Target, a bacterial HicB-like antitoxin domain-containing protein: MRYAIVIEPVNEPGFPPGYFYAHIPVLDLTTPGEGIEGAKAAAQDLTRLWVEEKRARGEQVPREADRSARSARS

Starting binder, a nanobody (VHH): QVQLQESGGGLVEAGGSLRLSCLGSGLTFRLYTFGWFRQAPGKEREFVASISAAGSVTNYADSVKGRFTISRDNAKNTVYLQMSSLKPEDTAVYYCAGGISRPFDVWGQGTQVTVSS

This is the structural model for those sequences.
Amino acid sequence: MRYAIVIEPVNEPGFPPGYFYAHIPVLDLTTPGEGIEGAKAAAQDLTRLWVEEKRARGEQVPREADRSARSARS
Amino acid sequence: QVQLQESGGGLVEAGGSLRLSCLGSGLTFRLYTFGWFRQAPGKEREFVASISAAGSVTNYADSVKGRFTISRDNAKNTVYLQMSSLKPEDTAVYYCAGGISRPFDVWGQGTQVTVSS
Repeated sequence: MRYAIVIEPVNEPGFPPGYFYAHIPVLDLTTPGEGIEGAKAAAQDLTRLWVEEKRARGEQVPREADRSARSARS
Repeated sequence: QVQLQESGGGLVEAGGSLRLSCLGSGLTFRLYTFGWFRQAPGKEREFVASISAAGSVTNYADSVKGRFTISRDNAKNTVYLQMSSLKPEDTAVYYCAGGISRPFDVWGQGTQVTVSS
């Protein structure tokens, strides 16, 4: 599944430089990672685990709005 | 929501080792990102280490790299901090923290680590 990810720098005191938060608004999940690519990778792993947990409980998994993706394909 | 309780702190000689534990209770422990933070008297709280939900991504402050190791055991709802080659400047209260929607949203009450020279 694909979800939009919002990336922003970590600005908390005492946190190593070069870290970012990756936030997935549709799922309301946030995770840190080193660099933009590290934050994206951590978010992808968290999303996979979250979806696995939802499906194991027989719960629905939200979908990202796909109108932009459909338009881009045509 | 997870509740966190740290243990394993104490007095240790410089060069020694300690293992801190953070026991989580509540639902969805395995979805949490966890971290360890520390605060020495008169200083700001600082990041020490973090571990992703799957356990595959770990991060460390430069001051502890090569000496501290974060790990987790989701079957036991526990996060660990293995501390080695301890120095007097590692003396602090150590806090476990975690989150899902907001990183490091839930905090334990802390455990004191004192490293004597």

The site spans a target helix (L49, W50, E53), strands (Y19, Y21, D28 to P32) and a loop (F15, P16). The binder's CDR1 meets the helix and strands, CDR2 and CDR3 meet the strands, and framework F47 lies against the loop. Numbering is sequential along each chain, not an antibody scheme. Every structure and binding outcome here is a computed prediction, not a measurement. Each design is compared with the parent, the best design so far.

## Design 1: S101Q

Computed against the parent, S101Q is about flat for binding. In CDR3, glutamine gives up serine's hydrogen bonds to target D28 but still packs there and keeps the backbone bond to target T30. Binder A54 gains contact with target D45. The serine hydroxyl appears dispensable here, though S101 stays.

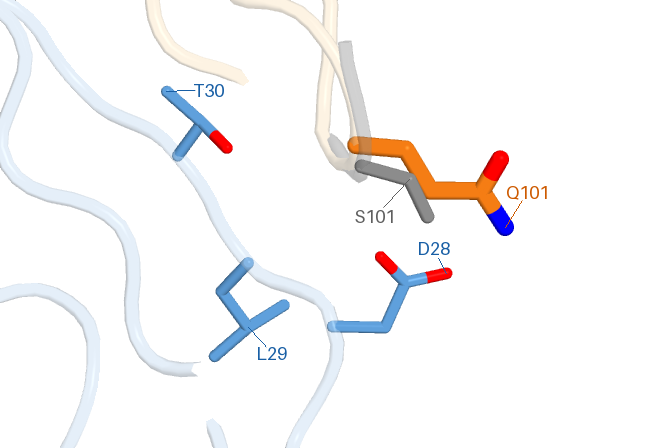
S101Q beside target D28, L29 and T30, with the old side chain gray, the new one orange and target residues blue. In every panel, a dashed line is a polar contact in that particular model; the text goes by what most predictions agree on, which may be fewer bonds.

## Design 2: L31D, S101D

With L31D and S101D, the binder is predicted to hold the target less firmly. No reliable pose emerges. One aspartate replaces a leucine packed against target L49, W50 and E53, and the other would face target D28. Lost hydrophobic packing and charge repulsion are both plausible causes.

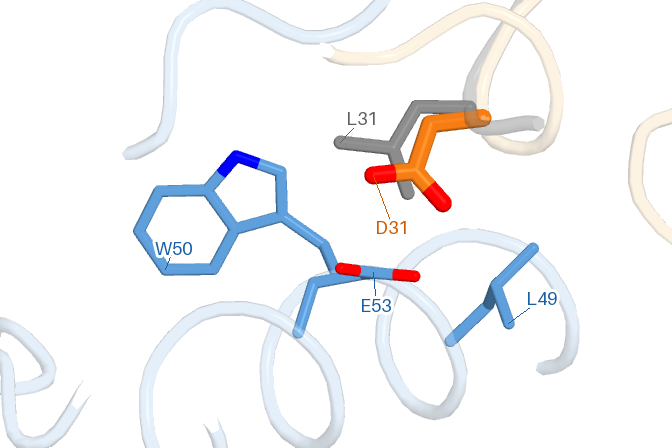
L31D, overlaid on the parent's pose, near target L49, W50 and E53.

## Design 3: I100R, P103D

The predicted effect of I100R and P103D on binding is unfavorable, and the pose is uncertain. In the parent, I100 pairs backbone to backbone with target T30, while P103 rests on target Y21 and T30. Adding charges and removing proline's rigidity may unsettle CDR3.

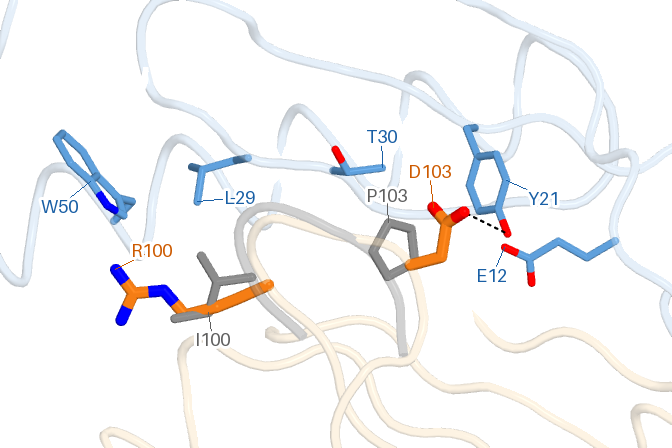
I100R and P103D near target Y21, L29 and T30.

## Design 4: T33E

The expected effect of T33E on affinity is strongly beneficial. This CDR1 threonine hydrogen-bonds to target T31. The longer glutamate instead packs on and hydrogen-bonds to target Y21, still touching P32. A carboxylate is a good partner for a tyrosine hydroxyl, which probably contributes to the gain.

Binder F37 also picks up target E12, and binder N59 picks up target F15 and P16, while binder F104 leaves F15. This design becomes the parent.

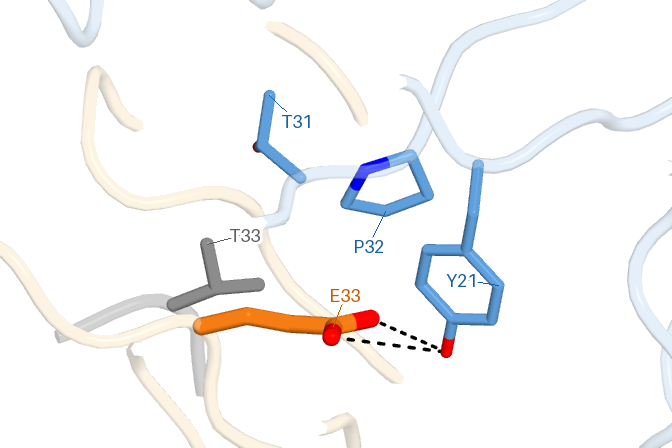
T33E with target Y21, T31 and P32.

## Design 5: S52N, F104V

Calculations indicate that S52N and F104V strongly disfavor complex formation, leaving no dependable pose. Binder S52 only grazes target T31, and binder F104 only grazes target E12 and Y21, so the contacts do not explain the loss.

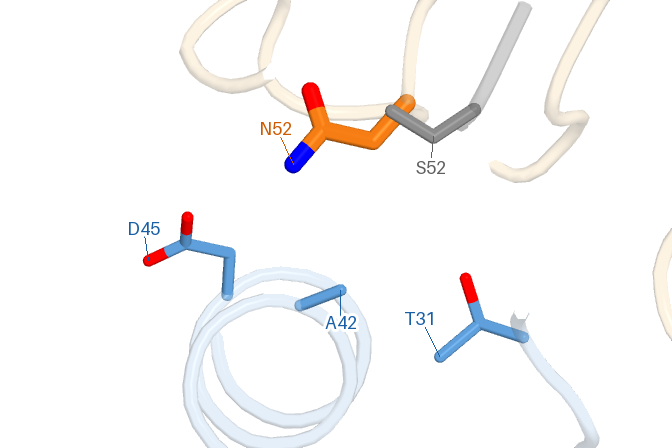
S52N near target T31, A42 and D45.

## Design 6: T28P, S101R

T28P and S101R probably leave the binder binding much less tightly. The model cannot place it with confidence. Binder T28 just brushes target R57, but proline could distort CDR1. Arginine might seem to complement target D28, yet the pair shows no such benefit.

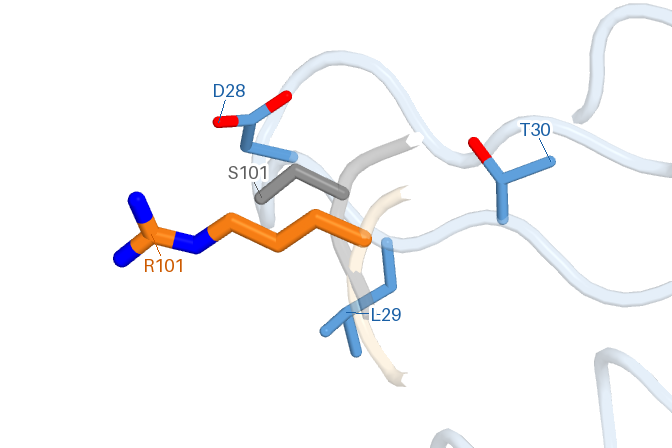
S101R beside target D28, L29 and T30.

## Design 7: L31I, P103T

Computed against the parent, L31I and P103T are strongly negative for binding, with no settled pose. Binder L31 lies against target L46, L49, W50 and E53. Isoleucine is also hydrophobic but branches nearer the backbone and may fit poorly. Alternatively, threonine may not reproduce proline's packing on target Y21.

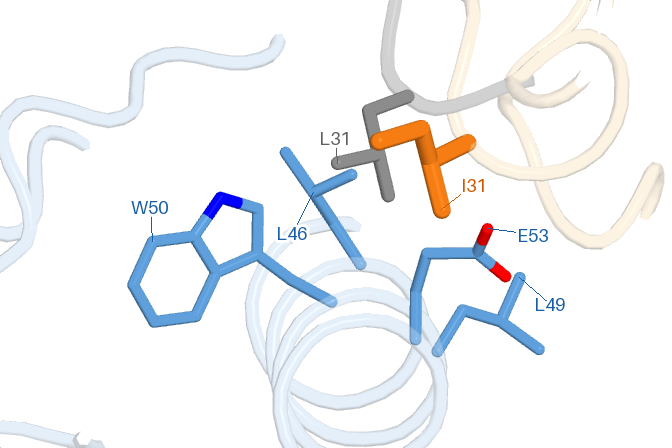
L31I among target L46, L49, W50 and E53.

## Design 8: R30K, L31F

With R30K and L31F, the binder is predicted to hold the target more firmly. Lysine keeps the salt bridge to target E53 but drops arginine's bridge to target E52. Phenylalanine covers the same helix residues as leucine, offering a broader nonpolar face. Either could supply the gain, and both pass into the new parent.

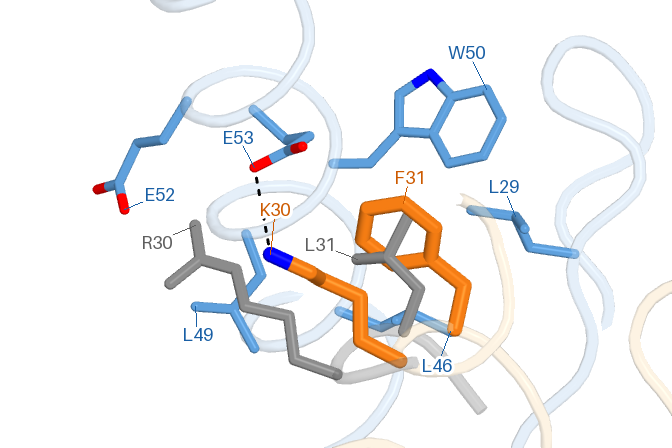
R30K and L31F near target L46, L49, W50, E52 and E53.

## Design 9: V57D, I100F

The predicted effect of V57D and I100F on binding is very unfavorable. In CDR2, aspartate loses valine's packing on target Y19 and only skims target A42. F100 preserves the contacts with target L29 and T30, but binder S52 leaves target P32 and binder F47 shifts from target E12 to P16. The new charge or the added bulk may displace the binder.

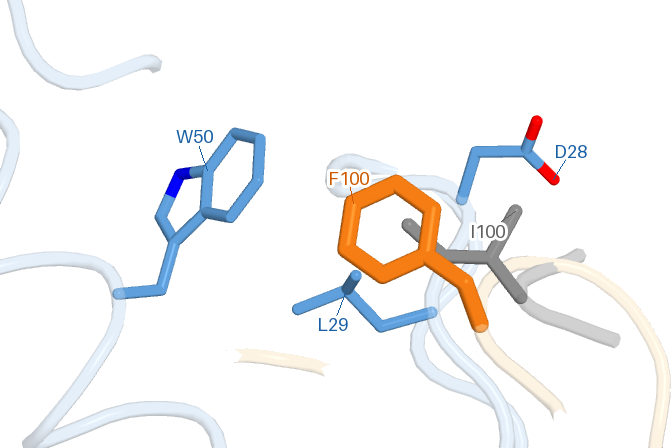
I100F near target D28, L29 and W50.

## Design 10: L27R, F31Q

The expected effect of L27R and F31Q on affinity is strongly detrimental, and no trustworthy pose results. Arginine would bring positive charge near target R57, while polar glutamine would replace the ring covering target L46, L49 and W50. Either could weaken CDR1's hold.

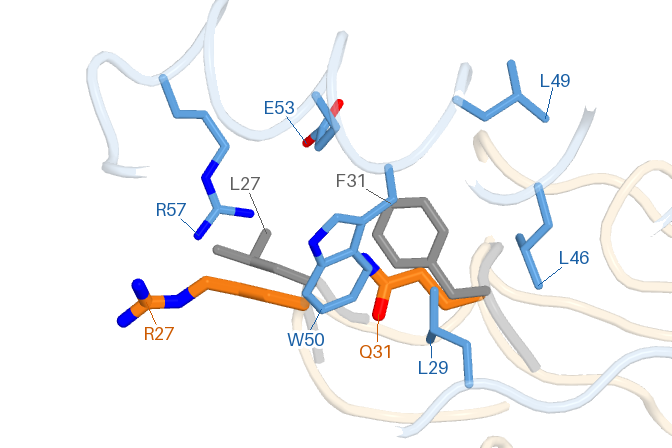
L27R and F31Q, overlaid on the parent's pose, near target L46, L49, W50 and R57.

## Design 11: Y32M

Calculations indicate that Y32M disfavors complex formation. Neither side chain makes lasting contact with the target, so any effect is probably indirect. The tyrosine may support CDR1 between binder F31 and E33.

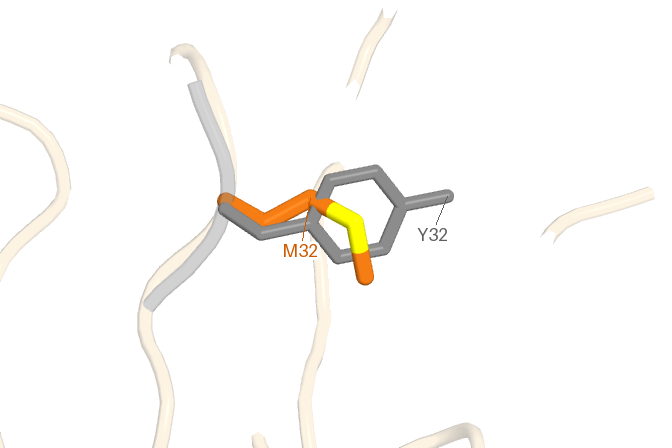
Y32M, with no target residue close enough to draw.

## Design 12: G55I, V57Q

G55I and V57Q probably leave the binder binding more tightly. Where glycine makes no stable contact, isoleucine packs on target A42 and D45, extending CDR2's reach along the helix. Glutamine trades valine's packing on target Y19 for glancing contacts with Y19 and P32 to E34. The added packing is a plausible cause, but neither substitution is tested alone. Both enter the new parent.

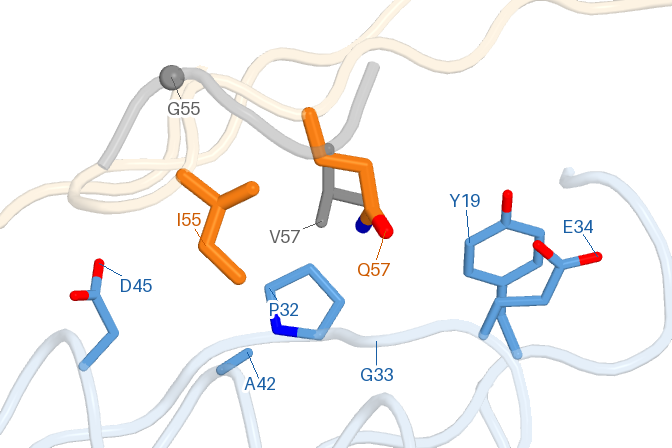
G55I and V57Q near target Y19, P32, E34, A42 and D45.

## Design 13: S52F, S101N

Computed against the parent, S52F and S101N are strongly negative for binding, and the pose is unresolved. Binder S52 sits against target P32, where a phenyl ring may not fit. Asparagine may also disturb the bonding to target D28 and T30.

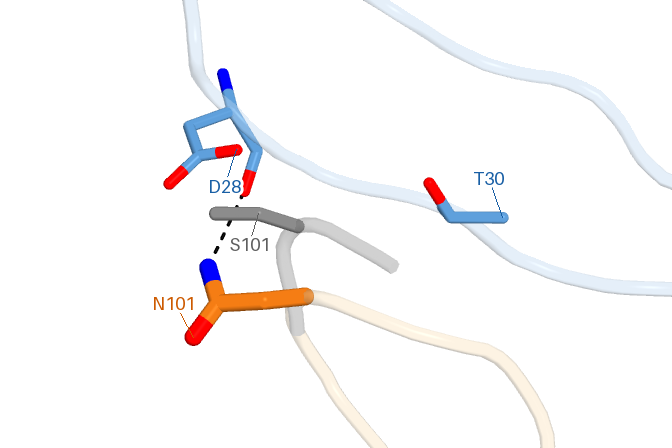
S101N beside target D28 and T30.

## Design 14: F31L

With F31L, the binder is predicted to hold the target about as firmly. Leucine keeps target L46, L49 and W50 but loses E53. Binder L27's backbone gains a hydrogen bond to target R57, and binder Q57 gains one to the backbone of target P32. An aromatic ring therefore seems unnecessary at 31, although the parent retains F31.

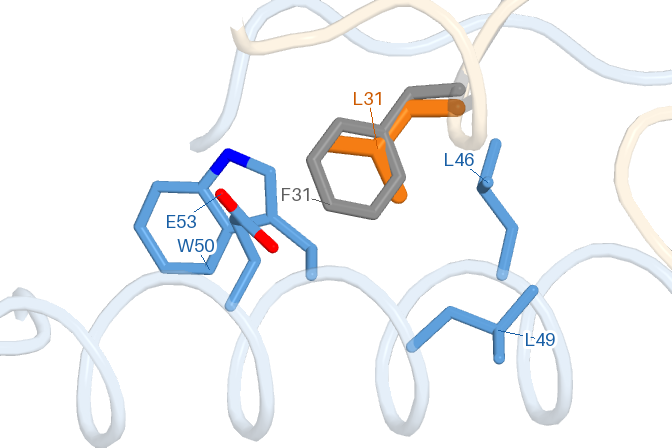
F31L among target L46, L49, W50 and E53.

## Design 15: S50P, I100L

The predicted effect of S50P and I100L on binding is very unfavorable. Proline loses serine's faint touch on target F15, while L100 keeps its contacts with target L29 and T30. Binder E33 abandons target Y21 for T31, and binder F37 loses target E12. That rearrangement may account for the drop.

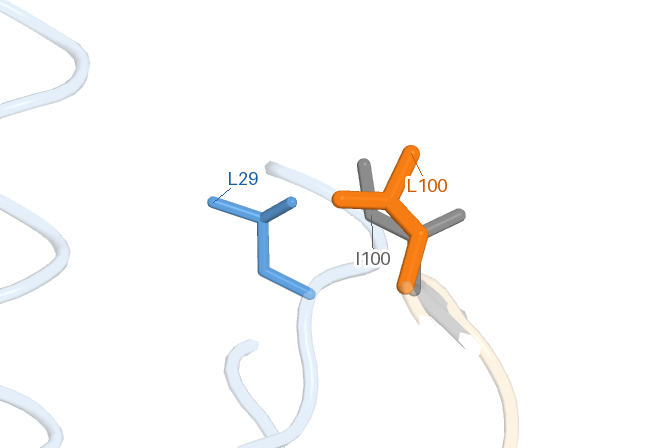
I100L beside target L29.

## Design 16: S50V, S101E

The expected effect of S50V and S101E on affinity is strongly detrimental, with no convincing pose. Glutamate could be repelled by target D28, and valine could crowd the small serine's place near target F15.

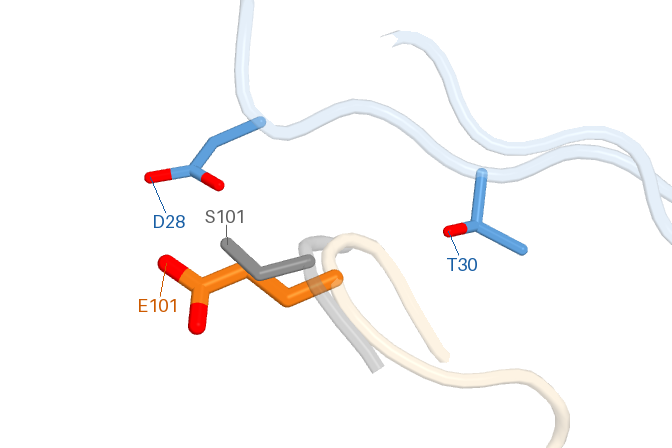
S101E beside target D28 and T30.

## Design 17: A53W, S101Q

Calculations indicate that A53W and S101Q strongly disfavor complex formation. Alanine scarcely reaches target L46, whereas tryptophan packs on target D45, L46 and L49 and hydrogen-bonds to T31. However, binder E33 loses target Y21, binder F47 loses target E12, and Q101 forgoes the hydrogen bonds to target D28. Since S101Q is about neutral on an earlier parent, tryptophan's bulk is the likelier cause, despite its new contacts.

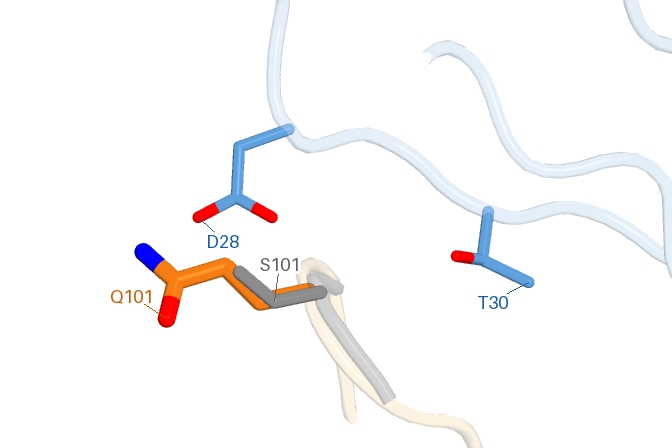
S101Q beside target D28 and T30.

## Design 18: S50T, I100V

S50T and I100V probably leave the binder binding much less tightly. Threonine gains packing on target F15, but the shorter valine loses target L29 while keeping the backbone bond to T30. Again, binder E33 loses target Y21 and binder F37 loses target E12, suggesting that even conservative substitutions can shift the interface.

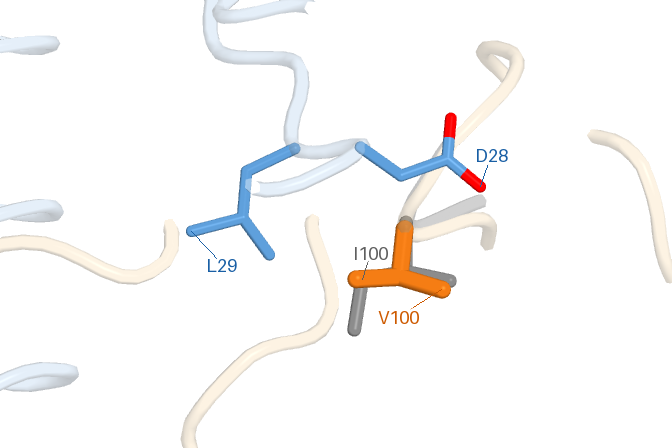
I100V near target D28 and L29.

## The resulting binder

Design 12 is the best overall and is predicted to bind far better than the start, with a confidently modeled interface. It carries R30K, L31F, T33E, G55I and V57Q.

Final sequence: QVQLQESGGGLVEAGGSLRLSCLGSGLTFKFYEFGWFRQAPGKEREFVASISAAISQTNYADSVKGRFTISRDNAKNTVYLQMSSLKPEDTAVYYCAGGISRPFDVWGQGTQVTVSS

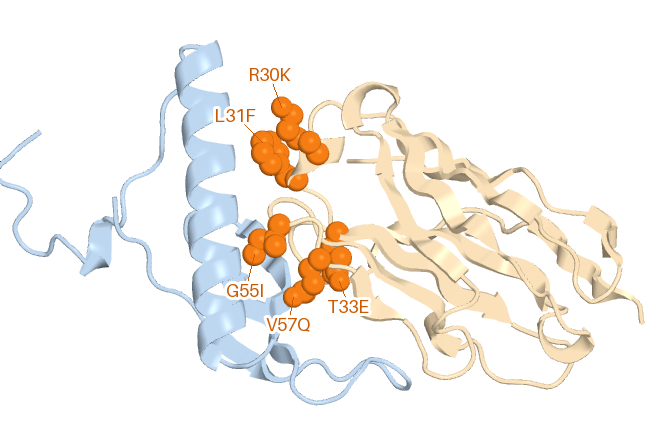
The final complex, with the target pale blue, the binder pale orange and side chains that differ from the start as orange spheres.

## What this target wants

The predictions most clearly favor glutamate at binder position 33, reaching target Y21. It gives a large gain on its own, and every later design seen to lose that contact fares much worse.

Along the target helix, they favor leucine or phenylalanine at binder 31 against L46, L49 and W50, and a positive residue at binder 30 opposite E53. Isoleucine at binder 55, against target A42 and D45, is favored together with Q57.

On the strands, the favored CDR3 keeps I100 against target L29, backbone bonds to target T30, serine or glutamine at 101, and P103 against target Y21. Binder F37, F47 and N59 cover the target loop, with N59 also bonding to target Y19.

The predictions disfavor Y32M even though it lies away from the target. They also caution against polar residues or isoleucine at binder 31, charges in CDR3, and anything larger than the native serines and alanine at binder 50, 52 and 53. These cautions come from paired substitutions, so individual blame remains uncertain.